Interviewer: What chemical problem does this site pose for a binder?

Designer: It mixes two demands. Greasy side chains and a proline need dry, well-shaped cover, while charged groups of both signs sit close by and need partners. A binder has to satisfy both at once, with one small set of helices.

Interviewer: The target is annotated as 3-methyl-2-oxobutanoate hydroxymethyltransferase, from Bacteroidota, and the chain may be one domain of it. The binder is a 63-residue minibinder.

Target sequence: MKKKISFLLVLAISFAKAQQVDPENEVKKVITTFFEGFHQQDTLLMKSLVSADVVLHSVMVGTTNENVLSSTTFEVFLNSIATIPKEVNFKEKLHSFSISINGVLATVTTPYSFYVNDTLSHCGVNIFQLYLDKDKWKIVSILDSRQKKNCY

Starting binder sequence: DEDLLFELLQKEYGEFAKAFKGMPDYFEAIAAYLYKKLKKEGKVKDPEKIKKIDEYLKKVEEQ

Folding the sequences together gives this model.
């Protein structure tokens, strides 16, 4: 009778662990939710997915192999998105996800195309870096590239 | 040019025009869309401004 109770407890623990371990899908959901917020201009949702000191850099791909690196604060970026007139439909289409999980760290690479009212504007690649903050993955770095030629 | 586009957008889209001026590479596609919309609505009539902005946007789109 005592051994049967211990067996059931071991099964319950194993079942709970299996339900909680899928970090690739959790990280992917953070990224897809971030872009849902972007498309809806839901800056509170976007802010909830990042660390307080998130770093944002962008590379404009040059036609003469001179790439230009720029940066902005995430607060300035969010405030600027909030100013986009609501009648403008913009969409960043993510073509694929390359995800690497290393303990409490993750990277996500997403090739993308950006549209304004269904017209292709530019394309590039997003690279996200994340860490596990307790039970939640948070974005700590966003690096993108932007180009107008050779779009996906 | 970019300054002309900013000045034109400032009247109808003042808050966005500030964002575009501060981050022109991020928002140029949306700025171009809004300019074309204002032009279609008859709110941009100066032929010399239209020519200069159209040339600017064509150059930007071909980068």
């Amino acid at each position: 009778m005592k051994k049967k109770i211990s067996f059931l407890l071991v099964l319950a623990i194993s079942f709970a662990k299996a339900q909680q371990v899928d970090p690739e899908n959790e990280v992917k959901k953070v990224i897809t939710t971030f872009f849902e917020g972007f498309h809806q201009q839901d800056t509170l949702l976007m802010k909830s997915l990042v660390s307080a000191d998130v770093v944002l850099h962008s590379v404009m791909v040059g036609t003469t192999n001179e790439n230009v690196l720029s940066s902005t604060t995430f607060e300035v970026f969010l405030n600027s998105i909030a100013t986009i007139p609501k009648e403008v439909n913009f969409k960043e289409k993510l073509h694929s996800f390359s995800i690497s999980i290393n303990g409490v760290l993750a990277t996500v690479t997403t090739p993308y195309s950006f549209y304004v009212n269904d017209t292709l504007s530019h394309c590039g690649v997003n690279i996200f870096q994340l860490y596990l903050d307790k039970d939640k993955w948070k974005i700590v770095s966003i690096l993108d590239s932007r180009q107008k030629k050779n779009c996906y | 040019d970019e300054d002309l586009l900013f000045e034109l957008l400032q009247k109808e889209y003042g808050e966005f025009a500030k964002a575009f001026k501060g981050m022109p590479d991020y928002f140029e596609a949306i700025a171009a869309y809004l300019y074309k919309k204002l032009k279609k609505e008859g709110k941009v009539k100066d032929p010399e401004k239209i020519k200069k902005i159209d040339e600017y946007l064509k150059k930007v789109e071909e980068q």

Designer: Nobody has measured binding here; the structures and the effects of every edit alike come from a model's predictions. In the starting complex, the binder's F16, I30 and L34 cover the target's I84, P85 and V88, and binder E28 pairs with target K148.

Interviewer: Take the first round, A29Y+E62Q. Is it likely to gain or lose affinity for the target?

Designer: Likely to lose affinity, by the prediction. A29, on helix 3, only grazes target V116 and S121; Y29 lies against S121. On helix 4, E62 has a marginal contact with target K149, and Q62 has none that lasts. Perhaps the large ring fits poorly where alanine sat, but the pair can't be separated.

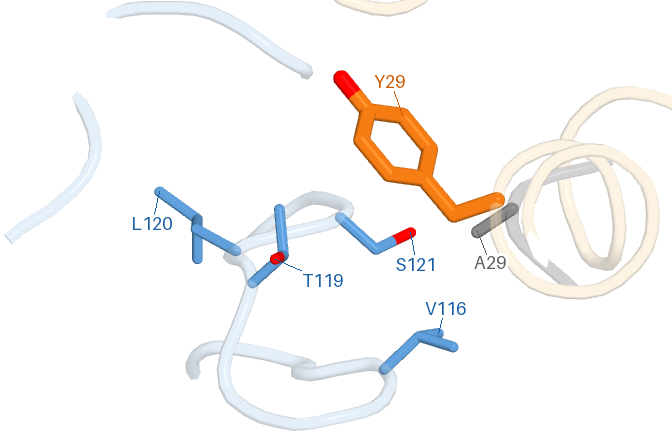
A29Y beside target V116, T119, L120 and S121, with the old side chain gray, the new one orange and the target blue. Each close-up shows one of several predicted models, with close polar atoms joined by dashes; the text goes by what most predictions agree on, which may be fewer bonds.

Interviewer: Next, K21S+Y26I on the same parent sequence. If it were made, would it lose its grip?

Designer: Yes, the predicted grip loosens greatly. Y26, on helix 3, touches target S58, F77 and R146; I26 turns to F38, F114 and H122 instead. Residue 21 touches nothing before or after. Elsewhere, D25 swaps a backbone hydrogen bond to R146 for a salt bridge, and E28 loses its salt bridge with K148. The missing aromatic ring may be part of the cost.

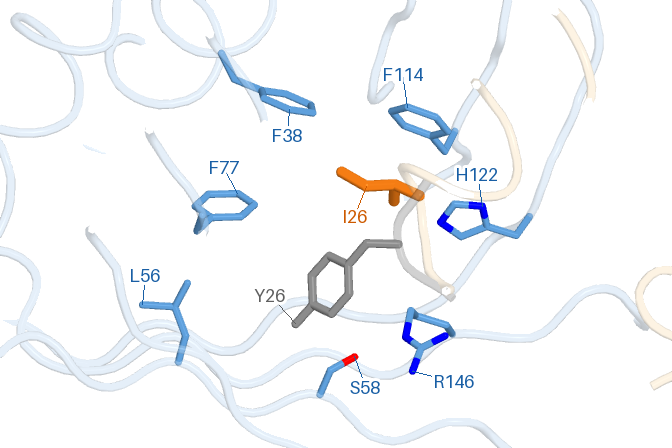
Y26I near target F38, L56, S58, F77, F114, H122 and R146.

Interviewer: A29T+I30Y changes two neighbors on helix 3. Is that a stronger predicted binder than the parent sequence?

Designer: No, much weaker. That is awkward, because the local contacts grow. T29 packs against target V116 and S121 and hydrogen-bonds to S121. Y30 keeps I30's contacts with I84, V88 and V116 and adds F90 and F114. The one listed loss is D25's backbone hydrogen bond to R146, so the contacts don't really explain the result.

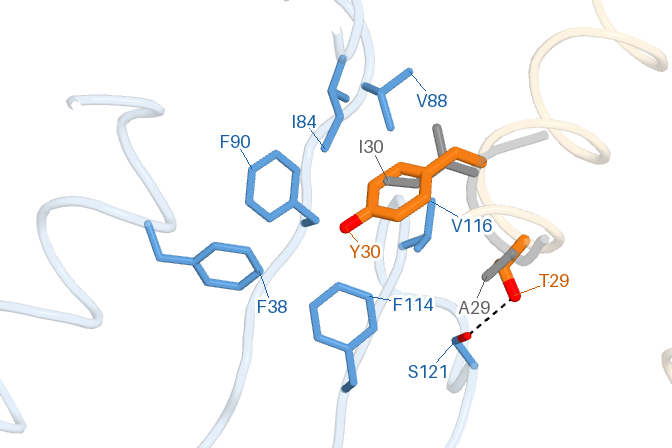
A29T and I30Y near target F38, I84, V88, F90, F114, V116 and S121.

Interviewer: Then E28L+L34Q, also on helix 3. Is predicted binding worse or better?

Designer: Far worse. In the parent sequence, E28 forms a salt bridge with target K148, and L34 covers P85 and V88. The variant's placement is too uncertain to read new contacts from. One plausible reason is that the edits remove a charge facing a lysine and put a polar group on a greasy patch.

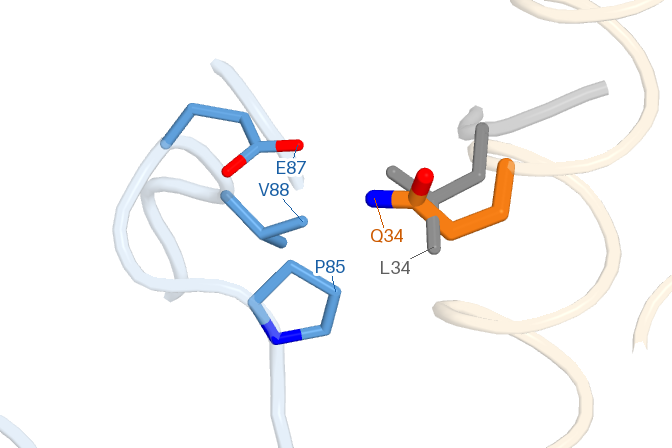
L34Q near target P85, E87 and V88.

Interviewer: A19L+F27L puts leucine at two positions. Does it compromise predicted binding?

Designer: Yes, severely. On helix 2, A19 touches target S80, and L19 reaches N79 as well. On helix 3, F27 sits on S80 and I84, but L27 keeps only S80. Around them, M23 gains V76, Y26 gains F38, D25 trades M60 for R146, and E28 loses its salt bridge with K148. The added bulk at 19 may disturb the fit, though the pair leaves that open.

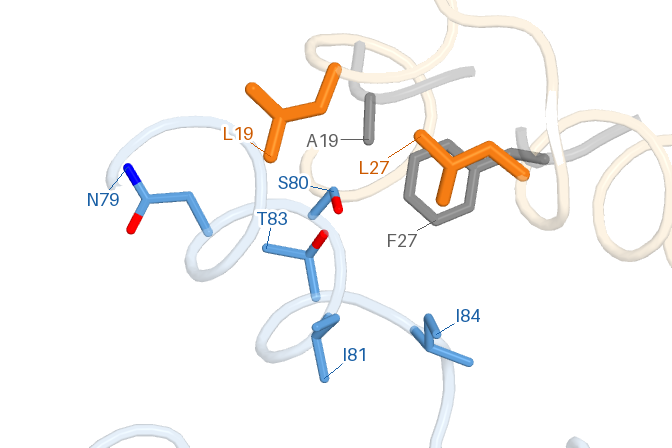
A19L and F27L near target N79, S80, I81, T83 and I84.

Interviewer: Would F16Y+E62Y leave the binder holding the target any differently?

Designer: Yes, more weakly, according to the prediction. Y16, on helix 2, touches the same target residues as F16: T83, I84 and P85. Y62 gains a broad set: L120, S121, K148, K149 and C151. M23 picks up V76 while D25 gives up M60. Tyrosine's extra hydroxyl may suit the greasy spot under residue 16 less well, but the contacts alone don't settle it.

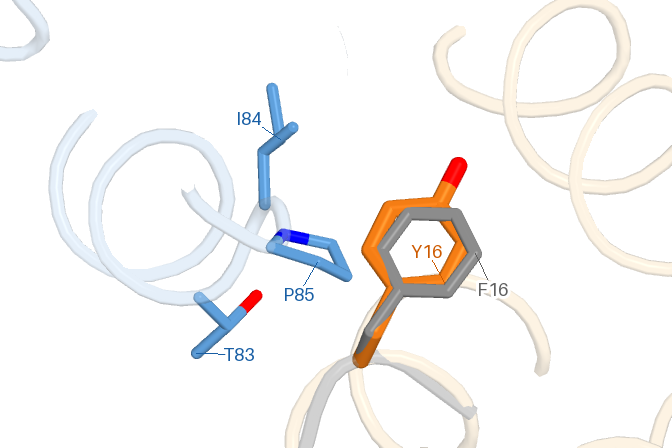
F16Y near target T83, I84 and P85.

Interviewer: A29G+Y33W, still against the original parent sequence: likely to gain or lose affinity?

Designer: Likely to gain affinity, by a plain margin in the prediction. G29 grazes V116 and S121 just as A29 does. Y33, on helix 3, packs on target V88, V116 and N117 and hydrogen-bonds to N117. W33 gives up that bond, keeps the packing and adds E87. Its larger aromatic surface may repay the loss. Both edits are carried forward.

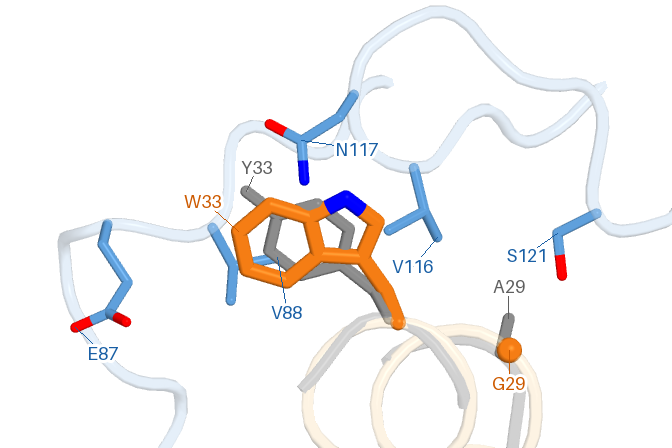
A29G and Y33W near target E87, V88, V116, N117 and S121.

Interviewer: So the parent sequence now has G29 and W33. If Y13L+E28L were made on it, would the grip loosen?

Designer: Yes, by a large predicted margin. Y13, in a loop, packs on target P85 and E87 and hydrogen-bonds to E87; L13 just brushes P85. L28 skims K148, where E28 had a salt bridge. I30 gains F90, and D25 loses its backbone hydrogen bond to R146. Leucine can't replace either polar interaction, which probably matters here.

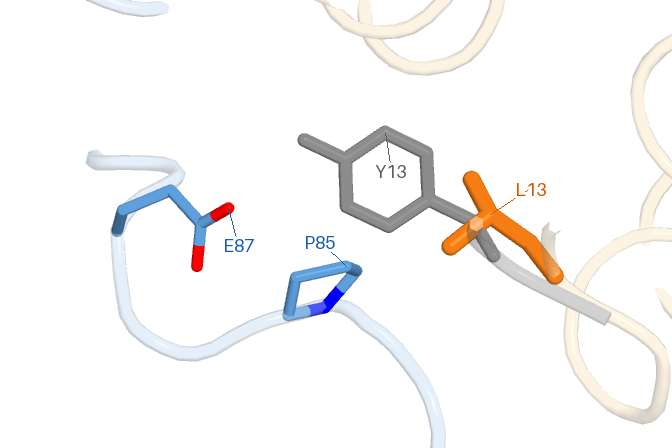
Y13L near target P85 and E87.

Interviewer: Is F16D+E61Q a stronger predicted binder than the parent sequence?

Designer: No, far weaker. D16 loses all of F16's contacts with target T83, I84 and P85. On helix 4, E61's faint contact with K148 also goes. D25 gains a salt bridge with R146 and M23 gains S80, but E15 leaves T83 and Y26 leaves S58. A charged side chain is a poor match for the greasy surface F16 covers.

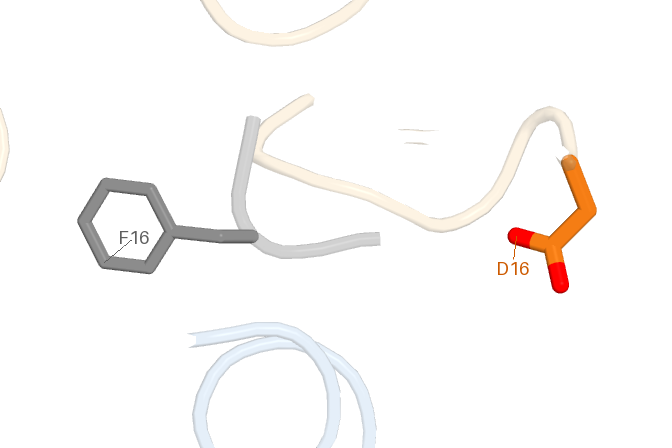
F16D, with the old binder laid onto the new pose; no target residue is close enough to be drawn.

Interviewer: F16M+D25E keeps a greasy residue at 16 and an acid at 25. Is predicted binding worse or better?

Designer: Much worse. M16 still touches target T83 and P85 but misses I84. E25, on helix 3, keeps the backbone hydrogen bond to R146, packs on that residue and adds a hydrogen bond to S70, yet gives up D25's contact with M60. Methionine has no ring to lay on the patch, which may contribute.

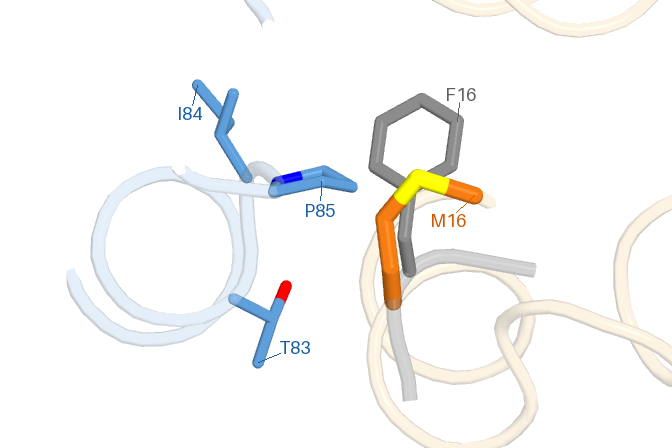
F16M near target T83, I84 and P85.

Interviewer: Does D25E+Y26K compromise predicted binding relative to the parent sequence?

Designer: Yes, plainly. E25 stays on target M60 and exchanges the backbone hydrogen bond to R146 for a salt bridge. K26 packs on F77 and pairs with D144, but Y26's contacts with S58 and R146 are gone. The new charge pairs evidently don't compensate in the prediction; losing the aromatic ring is one possible reason.

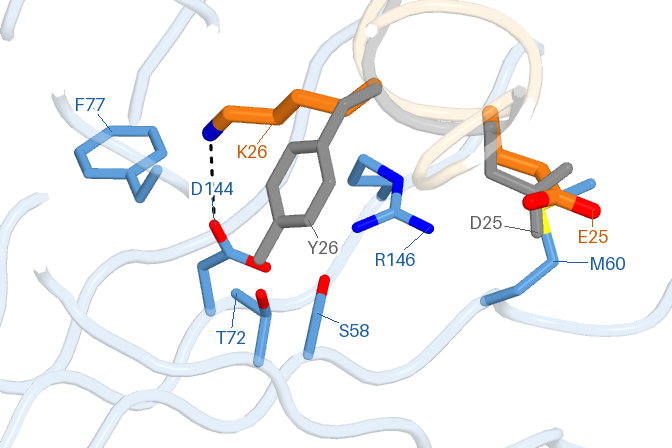
D25E and Y26K near target S58, M60, T72, F77, D144 and R146.

Interviewer: Would A19D+Q63I leave the binder holding the target any differently?

Designer: Yes, far more weakly, as predicted. D19 moves from target S80 to V76, an uncomfortable neighbor for a charge. Q63, in the tail, grazes T63, K148 and K149; I63 keeps only faint contact with the two lysines. F27 gains F77 and I30 gains F114, while M23 loses T72 and D25 loses M60.

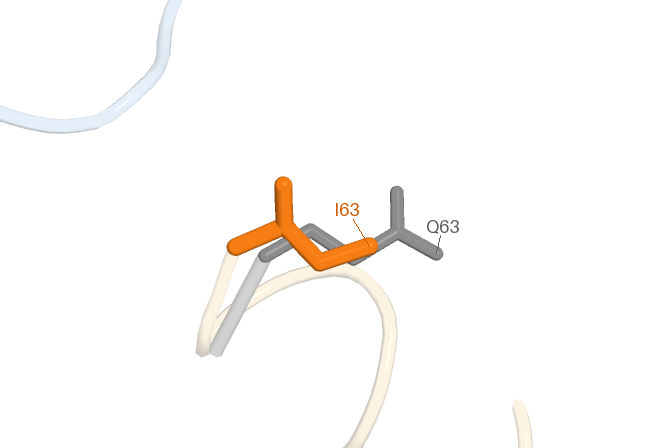
Q63I, with no target residue close enough to be drawn.

Interviewer: F16H+L34N is next. Likely to gain or lose affinity?

Designer: Likely to lose a great deal of it, by the prediction. F16 covers target T83, I84 and P85, and L34 covers P85 and V88. The model can't place the variant reliably, so its new contacts are unknown. Both replacements are more polar, which plausibly weakens the greasy cover over this stretch.

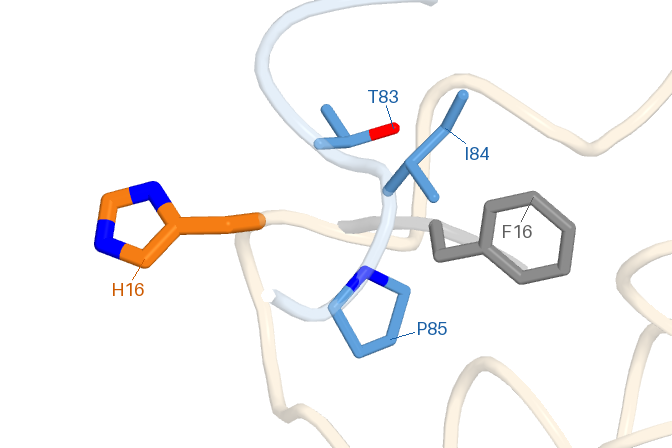
F16H, laid onto the earlier design's pose, near target T83, I84 and P85.

Interviewer: If Y26F+F27L were made, would the binder lose its grip?

Designer: No, its predicted grip tightens, by a plain margin. Y26 touches target S58 and R146; F26 keeps R146, drops S58 and gains F38, F77 and I81. L27 keeps I84 but leaves S80. A19 gains T83, while M23 loses T72 and D25 loses its backbone hydrogen bond to R146. Without the hydroxyl, residue 26 may sit better among greasy neighbors. Both edits join the parent sequence.

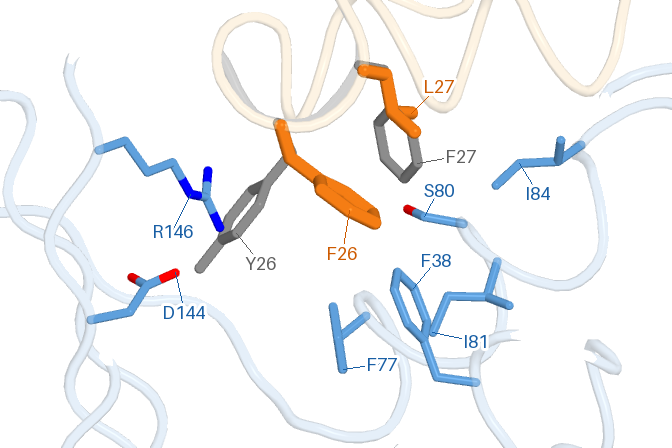
Y26F and F27L near target F38, F77, S80, I81, I84, D144 and R146.

Interviewer: With F26 and L27 now in place, is F26L+V60A a stronger predicted binder?

Designer: No, weaker. L26 holds only target F77, losing F38, I81 and R146. On helix 4, A60 grazes K148 just as V60 does. M23 regains T72, and W33 loses E87. Leucine is smaller than phenylalanine and has no ring, which fits the thinner contact.

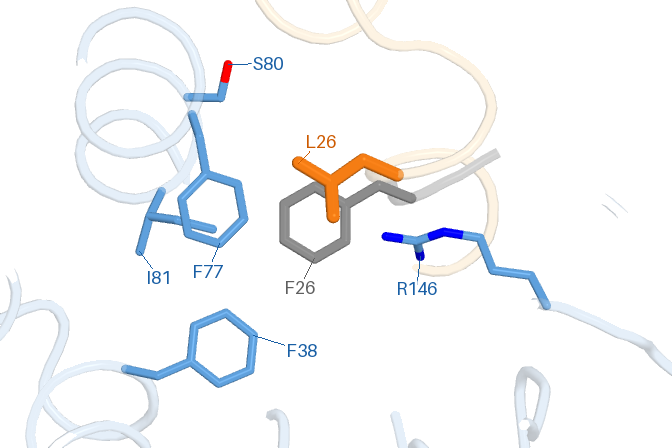
F26L near target F38, F77, S80, I81 and R146.

Interviewer: Y13K+G29V: is predicted binding worse or better?

Designer: Far worse. K13 stays on target P85 and replaces Y13's hydrogen bond to E87 with a salt bridge. V29 packs on V116 and S121, where G29 barely reached. But E15 loses T83, E28 loses its salt bridge with K148, and I30 loses V116. M23 gains T72, F26 gains S80 and D25 regains its backbone hydrogen bond to R146. Valine's bulk may be pushing neighbors out of place.

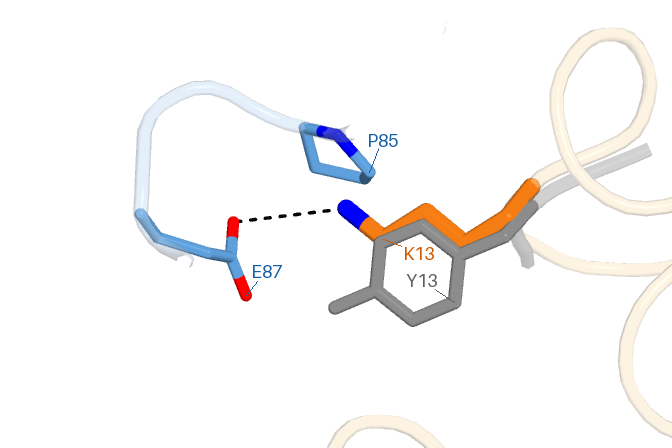
Y13K near target P85 and E87.

Interviewer: Does L27S+K37E compromise predicted binding?

Designer: Yes, heavily. S27 loses L27's contact with target I84. K37, on helix 3, packs on E87 and forms a salt bridge with it; E37 has neither, and like charges repel. A19's contact with T83, D25's with M60 and E28's salt bridge with K148 also go. M23 gains T72, and F26 gains S80 and F114.

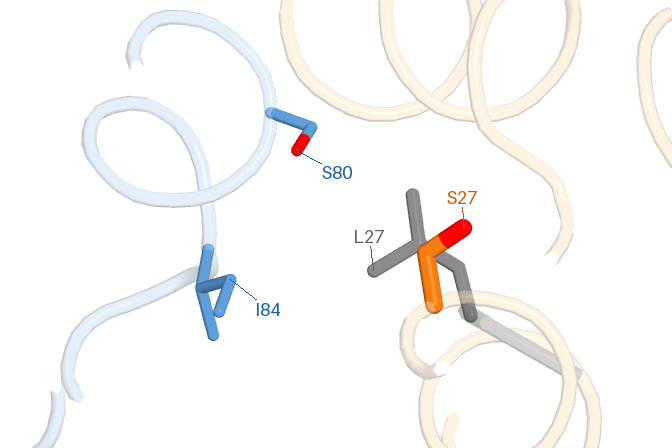
L27S near target S80 and I84.

Interviewer: Would K37Y+Q63M leave the binder holding the target any differently?

Designer: Yes, more weakly, in the prediction. Y37 still packs on target E87 but can't form K37's salt bridge, a likely part of the cost. M63 brushes the same T63, K148 and K149 as Q63. M23 gains T72, and E62 gains a backbone hydrogen bond to K149.

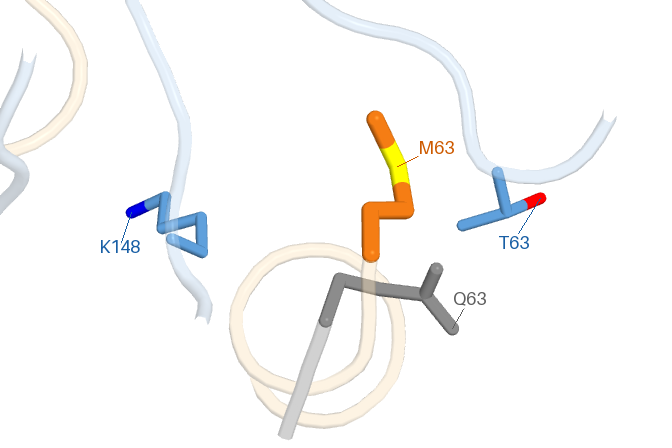
Q63M near target T63 and K148.

Interviewer: And E28N+L34Y: likely to gain or lose affinity?

Designer: Likely to lose much of it, by the prediction. E28's salt bridge with target K148 and L34's cover over P85 and V88 are both at stake, but the variant has no dependable pose to show what replaces them. Asparagine carries no charge to pair with the lysine, which may matter.

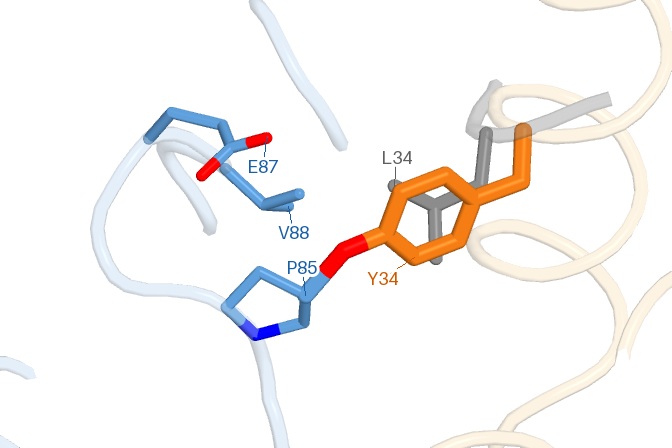
L34Y near target P85, E87 and V88.

Interviewer: Which sequence stands as the overall best?

Designer: The one from the Y26F+F27L round, which differs from the start by Y26F, F27L, A29G and Y33W.

Final binder sequence: DEDLLFELLQKEYGEFAKAFKGMPDFLEGIAAWLYKKLKKEGKVKDPEKIKKIDEYLKKVEEQ

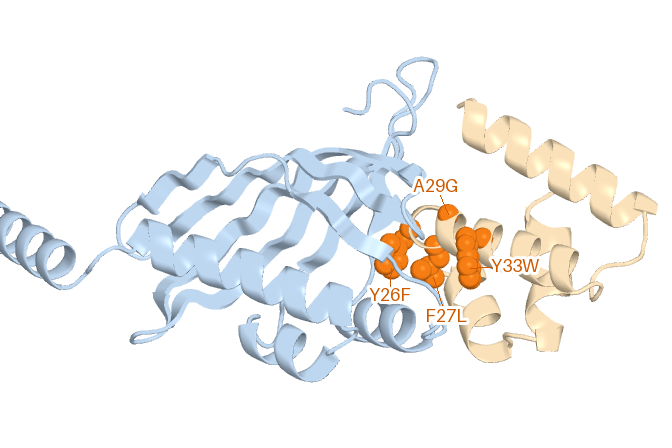
The whole final complex, target pale blue and binder pale orange, with the side chains that differ from the start as orange spheres.

Interviewer: What does this target want from a binder?

Designer: Every round paired two edits, so these are leanings. The predictions favor phenylalanine at 16 over target T83, I84 and P85; tyrosine, methionine, histidine and aspartate all fare worse there. They favor leucine at 34 on P85 and V88, and isoleucine at 30 on I84, V88 and V116. At 26 they favor an aromatic, best as phenylalanine among F38, F77 and I81, and at 33 tryptophan along E87, V88, V116 and N117.

Charges should answer the target's: glutamate at 28 for K148, lysine at 37 for E87. Tyrosine at 13 serves P85 and E87 together. Aspartate at 25 looks worth keeping, since glutamate appears only in losing pairs. Position 29 seems to want something very small, and 19 a small, uncharged residue. Leucine at 27 does well beside F26 but not beside L19, so its value depends on its company.

What to avoid is polar or charged groups on the greasy patch, bulk at 29, and lost charge partners. Extra contacts alone are no guarantee: several losing variants gain them.